The target is an Imm8 family immunity protein from Gammaproteobacteria, or possibly one domain of it.

Target sequence: RYITRKVRLKPEVKSYDCIDYDPIDTYKFDDPDDVDFWINFTIGPVDFDGGDNFQVRVATFSNIGRNESPRHCILIDKFSFSQVISKVSEFLSKCEGRDWEEVSIKLSEFMCWEFQDYKPYREE

Starting nanobody, numbered sequentially along the chain: QVQLVESGGGLVQAGGSLRLSCAASGFTVSSYVTAWYRQAPGKEREWVAAIADDNDETKYADSVKGRFTISRDNAKNTVYLQMNSLKPEDTAVYYCYVNSPIDYWGQGTQVTVSA

Structure prediction before any mutation:
Amino acid sequence: RYITRKVRLKPEVKSYDCIDYDPIDTYKFDDPDDVDFWINFTIGPVDFDGGDNFQVRVATFSNIGRNESPRHCILIDKFSFSQVISKVSEFLSKCEGRDWEEVSIKLSEFMCWEFQDYKPYREE
Amino acid sequence: QVQLVESGGGLVQAGGSLRLSCAASGFTVSSYVTAWYRQAPGKEREWVAAIADDNDETKYADSVKGRFTISRDNAKNTVYLQMNSLKPEDTAVYYCYVNSPIDYWGQGTQVTVSA
Repeated sequence: RYITRKVRLKPEVKSYDCIDYDPIDTYKFDDPDDVDFWINFTIGPVDFDGGDNFQVRVATFSNIGRNESPRHCILIDKFSFSQVISKVSEFLSKCEGRDWEEVSIKLSEFMCWEFQDYKPYREE
Repeated sequence: QVQLVESGGGLVQAGGSLRLSCAASGFTVSSYVTAWYRQAPGKEREWVAAIADDNDETKYADSVKGRFTISRDNAKNTVYLQMNSLKPEDTAVYYCYVNSPIDYWGQGTQVTVSA
């Protein structure tokens, strides 16, 4: 009944989508050993509606040698949506904070946050 | 806090062997995909080998298959790259890399293979 302290915000996945493979959670891949694509996750605080969009790349070992560093990429042997969700959920459990800005900064270390680059750009 | 330290590089004649080590601290290395990359002067960094986090599946670049072996010692929290039958074209700085959500690189260790 009585709440003695501020409740820390905990992130949760509100929804997900993938333009390339819809619906991503049940999509049957012809070659799950050879994928390289992006999934969008809408992530927001537990008990609040809505959230921000964060994107993560999912790539199999067959594609690991194409880039010098797969930033914001989950590397897996074989595609499994349940494994991807498990990795995302485990990371989210470490990302609570006092406000959404703090949580979003933590999330952005793993995922590409939709507001990551929102500032006026000036070349010098 | 989180740290990857490579060691075992050096100068070796062609045909020789070296074993590189990547000691991890601040996290459990077996919970993440670990890979070795290398970069020769004036070239882009290229992938060499990887070991999976869930089933110890390994994979190698074509240029090193049959000569290099990646392995992991979970008790020592360390990943290894055994390099046999070394060639001058293997000369590079070798980097340990840990993926998701860590995305950490070690400082690198120099391997030089003389003709």

None of these binders was made or tested, so every structure and every effect on binding is a computed prediction.

The first step was Y97S, in the binder's CDR3, and it was predicted to impair binding severely. The tyrosine had rested against P70, in a loop of the target. With serine there, the complex could no longer be modelled with confidence. Aromatic rings stack well against proline, and serine has neither the ring nor the reach, so that contact was probably an important anchor.

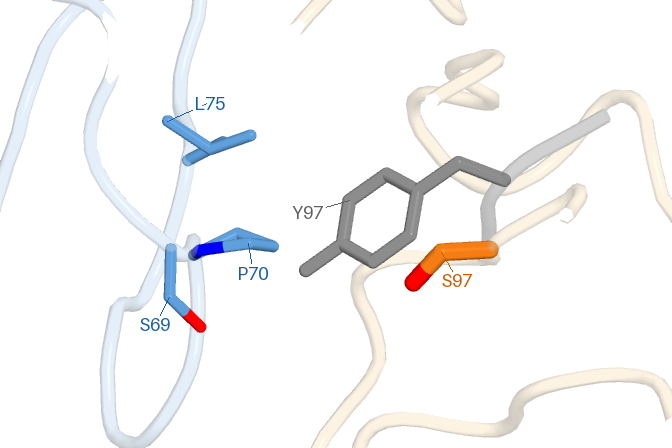
Y97S near target residues S69, P70 and L75, with the old side chain in gray, the new one in orange and the target's residues in blue. Only one of the repeated predictions is pictured each time, with dashes for its possible hydrogen bonds; the text follows the consensus of the predictions, so the two can differ.

Next came V33A, in CDR1, which ranked far lower than the starting design. The valine had lain against the target's F61 and L75, and the alanine variant had no reliable placement on the target. Trimming the side chain to a methyl group presumably left this hydrophobic patch poorly covered.

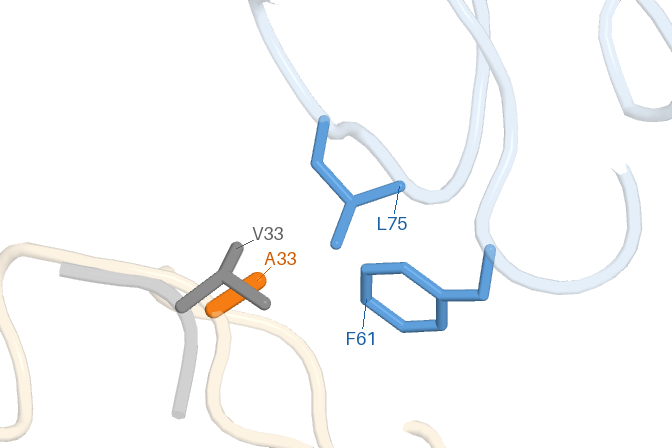
V33A beside target residues F61 and L75.

With N99I, in CDR3, the modelled interaction got weaker. The asparagine had hydrogen-bonded to the target's backbone at C73 and L75, along a strand, and had also pressed against L75. The isoleucine variant gave no trustworthy binding arrangement. Although this strand carries hydrophobic side chains, its backbone needs polar partners, which a hydrocarbon side chain cannot supply.

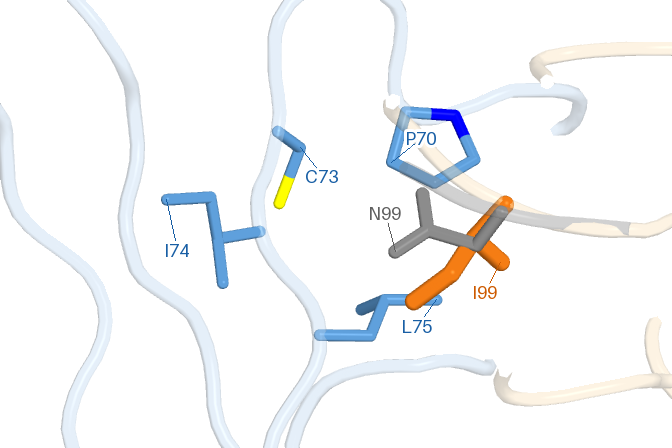
N99I, laid onto the earlier design's pose, with target residues P70, C73, I74 and L75.

N99V, at the same position, came out behind the starting design in the prediction. Again the placement of the binder became uncertain. Valine is smaller than isoleucine but equally unable to replace the asparagine's bonds to the target's C73 and L75, which suggested that bulk alone was not the difficulty.

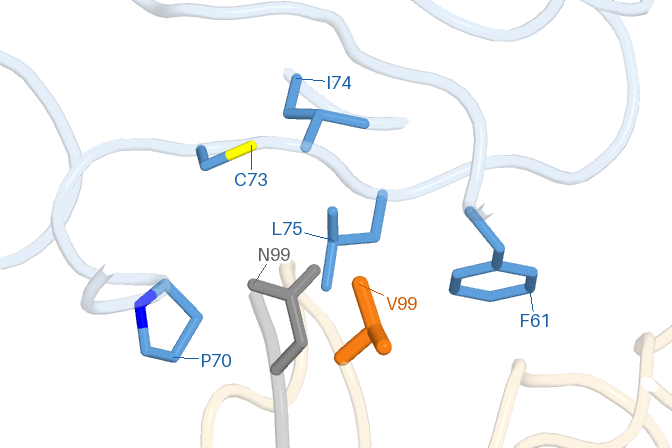
N99V with target residues F61, P70, C73, I74 and L75.

The following step, V33I, was predicted to improve binding. Isoleucine kept the valine's contacts with the target's F61 and L75 and extended to I76. Elsewhere, the binder's E57 settled against the target's F61, K59 against I64, and S100 against I74. Read alongside the alanine result, this suggested a hydrophobic space that valine had only partly filled. The V33I design became the running best.

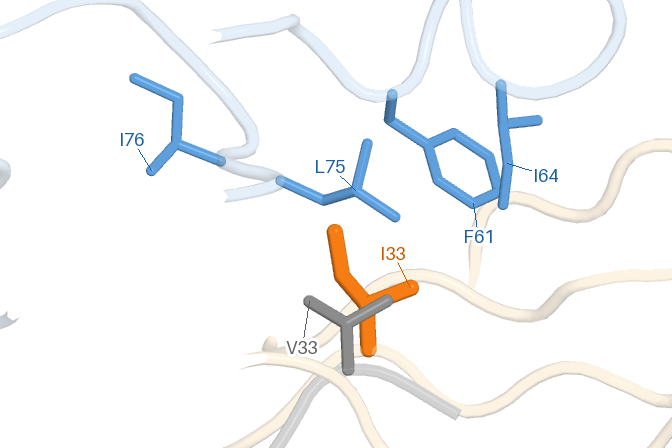
V33I among target residues F61, I64, L75 and I76.

On that background, I102P in CDR3 ranked higher. The isoleucine had made no consistent contact, whereas proline lay against F91, on a target helix. Nearby, the binder's N99 and P101 picked up the target's I74 as S100 let go of it, and the binder's K59 traded its packing on the target's I64 for a backbone hydrogen bond. Proline pairs well with aromatic rings and restricts the backbone, so it may have both added contact and steadied the loop. It was carried forward.

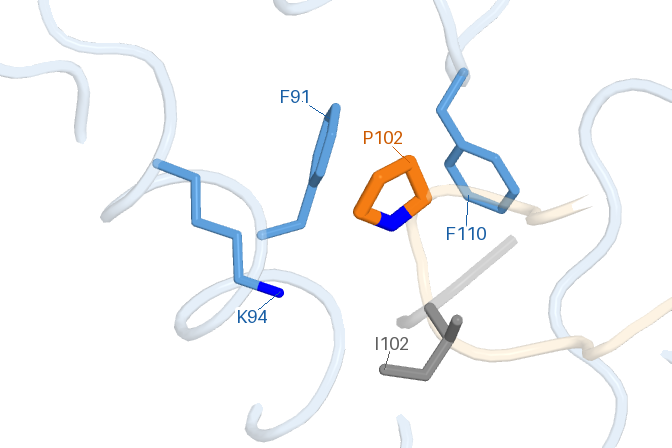
I102P, with the old binder laid onto the new pose, near target residues F91, K94 and F110.

Then came a pair, D54N/D103V, which was predicted to boost binding. In CDR2, the binder's D54 had by now no stable partner, while asparagine hydrogen-bonded to the target's D77. In CDR3, the binder's D103 had touched the target's F110, and valine touched both F110 and R71. The binder's W47 also gained a backbone hydrogen bond with the target's N67, and Y97 gained one to the backbone of P70, though K59 lost its bonds to the target's backbone.

Both substitutions made chemical sense: an amide can donate a hydrogen bond to an aspartate that another acid would repel, and valine suits a phenylalanine better than a charged group does. Neither was tested alone, so the credit could not be divided. Both joined V33I and I102P in the running best.

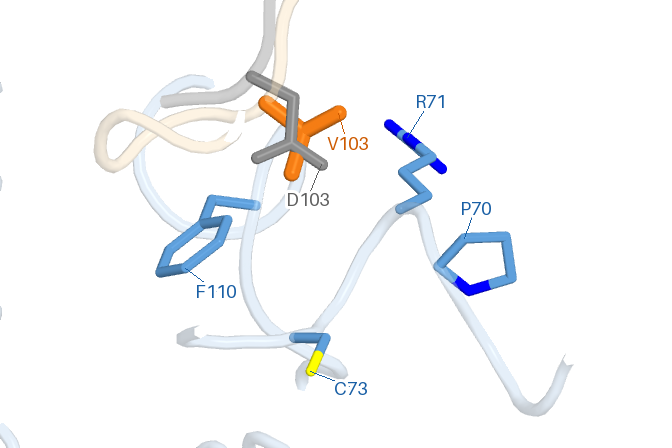
D103V with target residues P70, R71, C73 and F110.

The next pair, D53E/Y97V, came out behind the running best in the prediction. The binder's D53, in CDR2, had sat near the like charge of the target's D77. Glutamate remained near that charge, but formed hydrogen bonds with the target's D77 and Q83 and a salt bridge with K87. Meanwhile, valine at 97 made no lasting contact, giving up the tyrosine's hydrogen bond to the target's P70 and its packing against P70 and L75. The binder's Y37 also left P70. Given the serine result, losing the tyrosine may have outweighed the new polar contacts, but the two effects were not separated.

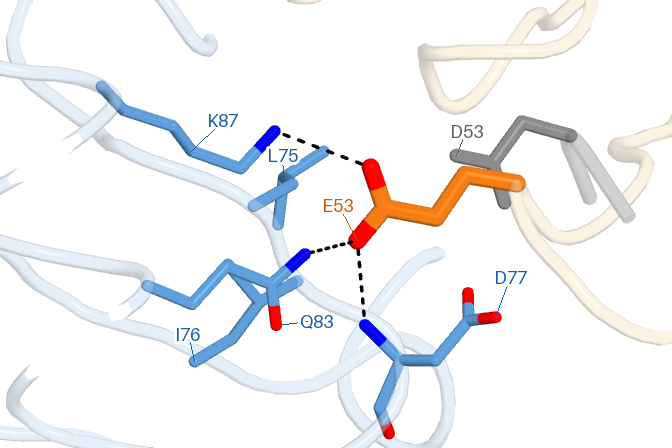
D53E with target residues L75, I76, D77, Q83 and K87.

Under Y97H/V103I, the modelled interaction got much weaker. Histidine still touched the target's P70, but lacked the tyrosine's backbone hydrogen bond and its contact with L75. Isoleucine at 103 kept the target's R71 and F110 and added P70. In the binder's framework, Y37 lost the target's P70 and W47 lost its bond to N67. The shorter ring at 97, crowding at 103, or both could have been responsible.

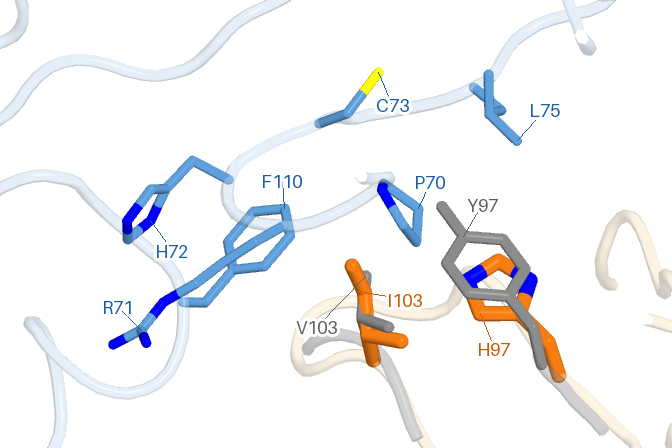
Y97H/V103I with target residues P70, R71, H72, C73, L75 and F110.

P102V was predicted to diminish binding sharply. In the running best, the proline touched both F91 and F110 of the target, while valine reached only F91. The binder's Y37, W47 and K59 also lost contacts, with the target's P70, N67 and I64 respectively. Since both isoleucine and valine had fared worse than proline here, the ring's shape and rigidity probably mattered more than hydrophobicity alone.

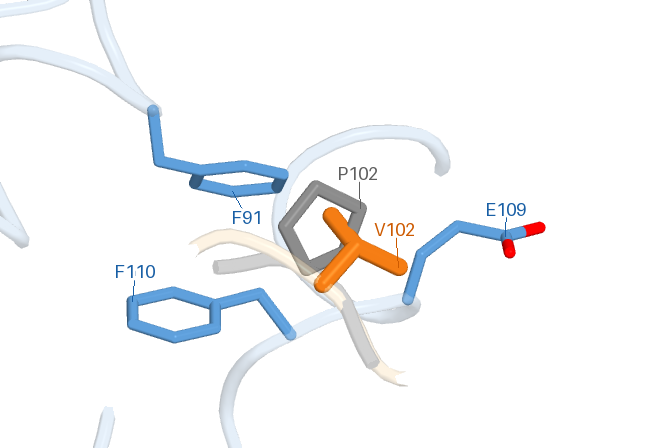
P102V near target residues F91, E109 and F110.

Back in CDR2, E57I ranked about level with the running best. The glutamate had leaned on the target's F61, and isoleucine only grazed it. Putting a hydrophobic side chain near an aromatic one brought no evident benefit, perhaps because they hardly met. The running best was kept.

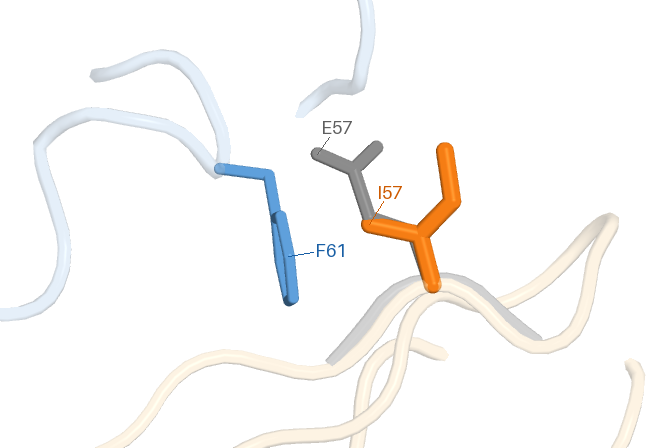
E57I beside target residue F61.

E57H left predicted binding essentially unchanged. Histidine made only a glancing contact with the target's F61, and the binder's K59 slipped off the target's I64. With an acid, an aliphatic chain and a polar ring all performing alike, position 57 appeared to contribute little. Glutamate stayed.

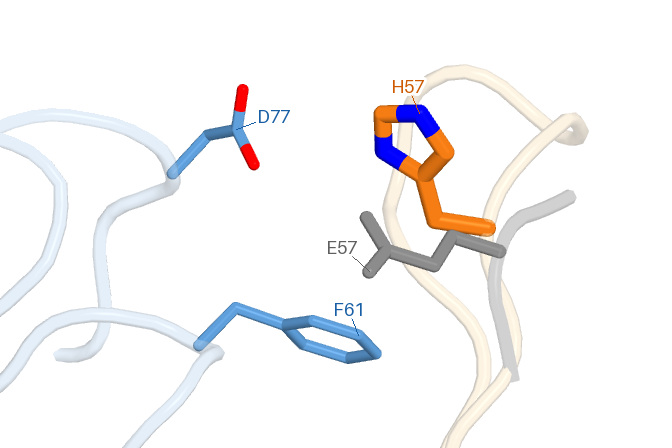
E57H with target residues F61 and D77.

The step after that, D53G, was predicted to impair binding. Glycine removed the acid next to the target's D77 and made scarcely any contact there, while the binder's N54 gained a backbone hydrogen bond with D77. Relieving a repulsion would normally help, so the contacts did not explain this result. Glycine may have made CDR2 too flexible.

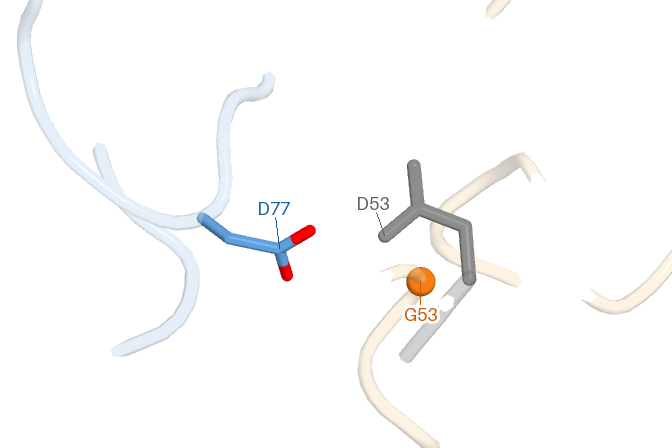
D53G near target residue D77.

Y97W came out far behind in the prediction. Tryptophan kept the target's P70 and L75 and even reached I64, but it did not reproduce the tyrosine's hydrogen bond to the backbone of P70. The binder's Y37 lost P70, and W47 lost its bond to the target's N67. The larger ring probably disturbed the fit around it. Taken with the smaller replacements, this pointed to a site suited to tyrosine's particular size and hydroxyl group.

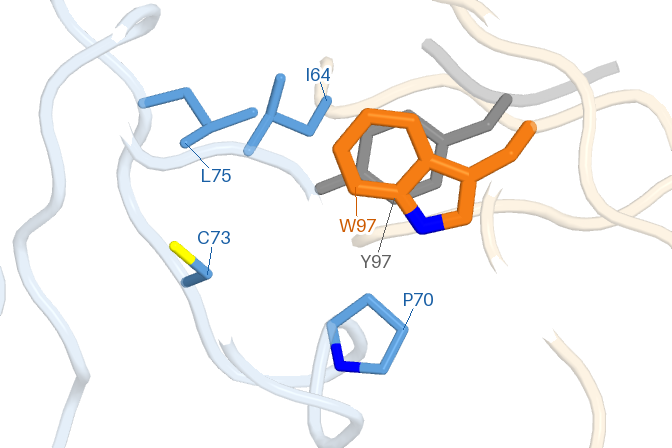
Y97W among target residues I64, P70, C73 and L75.

With V103L, the design ranked much lower than the running best. Leucine retained the target's F110 but lost R71. The binder's W47 gave up its bond to the target's N67, and K59 switched from packing against the target's S62 and I64 to bonding with their backbone. Leucine is longer than valine and branches farther out, so it may have fitted this space poorly. The earlier pair containing V103I was consistent with a size limit, without establishing one.

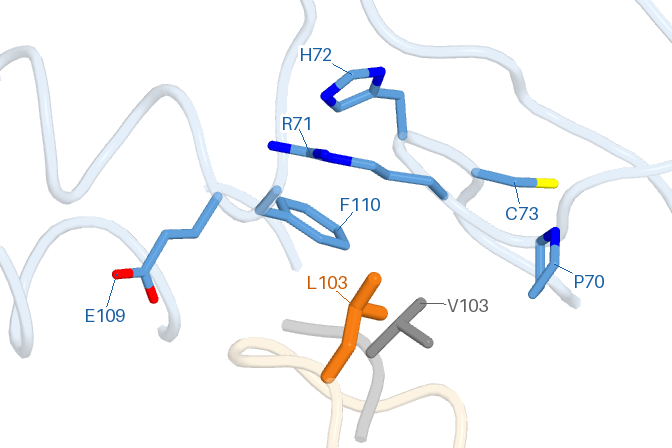
V103L with target residues P70, R71, H72, C73, E109 and F110.

N99Q made the modelled interaction far weaker. Glutamine preserved the hydrogen bonds to the target's backbone at C73 and L75 and added contact with I74, but the binder shifted on the target. Despite some new framework contacts, its I33 lost the target's L75, Y37 lost P70, and W47 lost G65. The extra methylene apparently let the amide bond only at the cost of displacing the binder. Together with the isoleucine and valine results, this suggested that the site needed both an amide and a short reach.

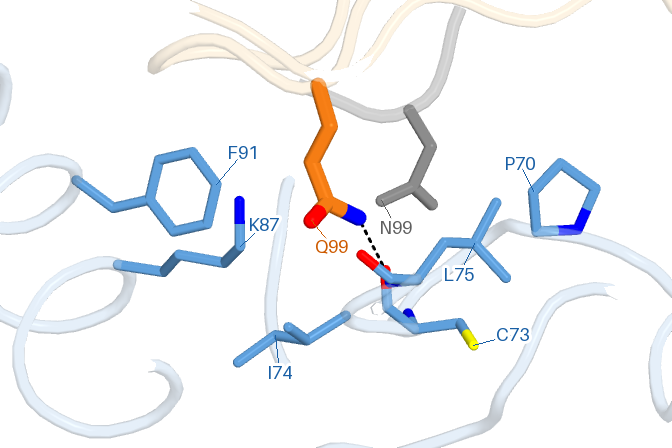
N99Q with target residues P70, C73, I74, L75, K87 and F91.

The best design overall carried V33I/D54N/I102P/D103V. It ranked far higher than the starting nanobody, and its interface was predicted with confidence.

Final sequence: QVQLVESGGGLVQAGGSLRLSCAASGFTVSSYITAWYRQAPGKEREWVAAIADNNDETKYADSVKGRFTISRDNAKNTVYLQMNSLKPEDTAVYYCYVNSPPVYWGQGTQVTVSA

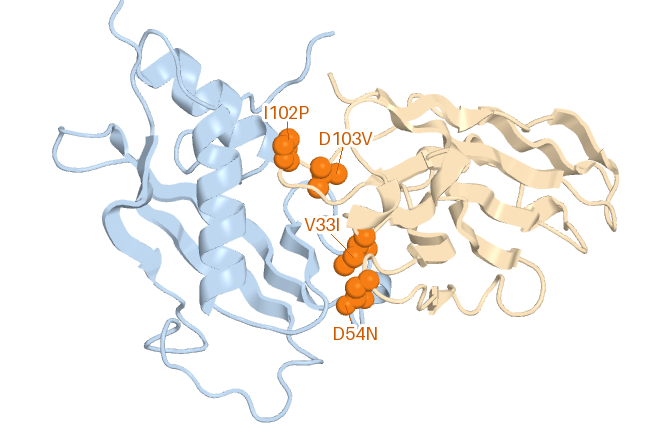
The whole final complex, with the target in pale blue, the binder in pale orange and the side chains that differ from the start as orange spheres.

For this target, the predictions favor a closely fitted hydrophobic surface with a few precisely placed hydrogen bonds. On the binder, that means isoleucine at 33 to cover the target's F61, L75 and I76, tyrosine at 97 to hold P70 and L75, and asparagine at 99 to bond with the backbone of C73 and L75. They favor proline at 102, beside the binder's P101, against the target's F91 and F110. They also favor a compact valine at 103 by the target's R71 and F110 and a neutral amide at 54 facing D77, though those two were introduced only together. The binder's Y37, W47 and K59 support the modelled interface without having been varied, and position 57 appears tolerant.

The predictions argue against shrinking the binder's side chain at 33, replacing the tyrosine at 97 or the proline at 102, making 99 hydrophobic or longer, and placing leucine at 103 or glycine at 53. Extra local contacts were no guarantee of stronger predicted binding, since a larger side chain could gain them while the surrounding fit came loose.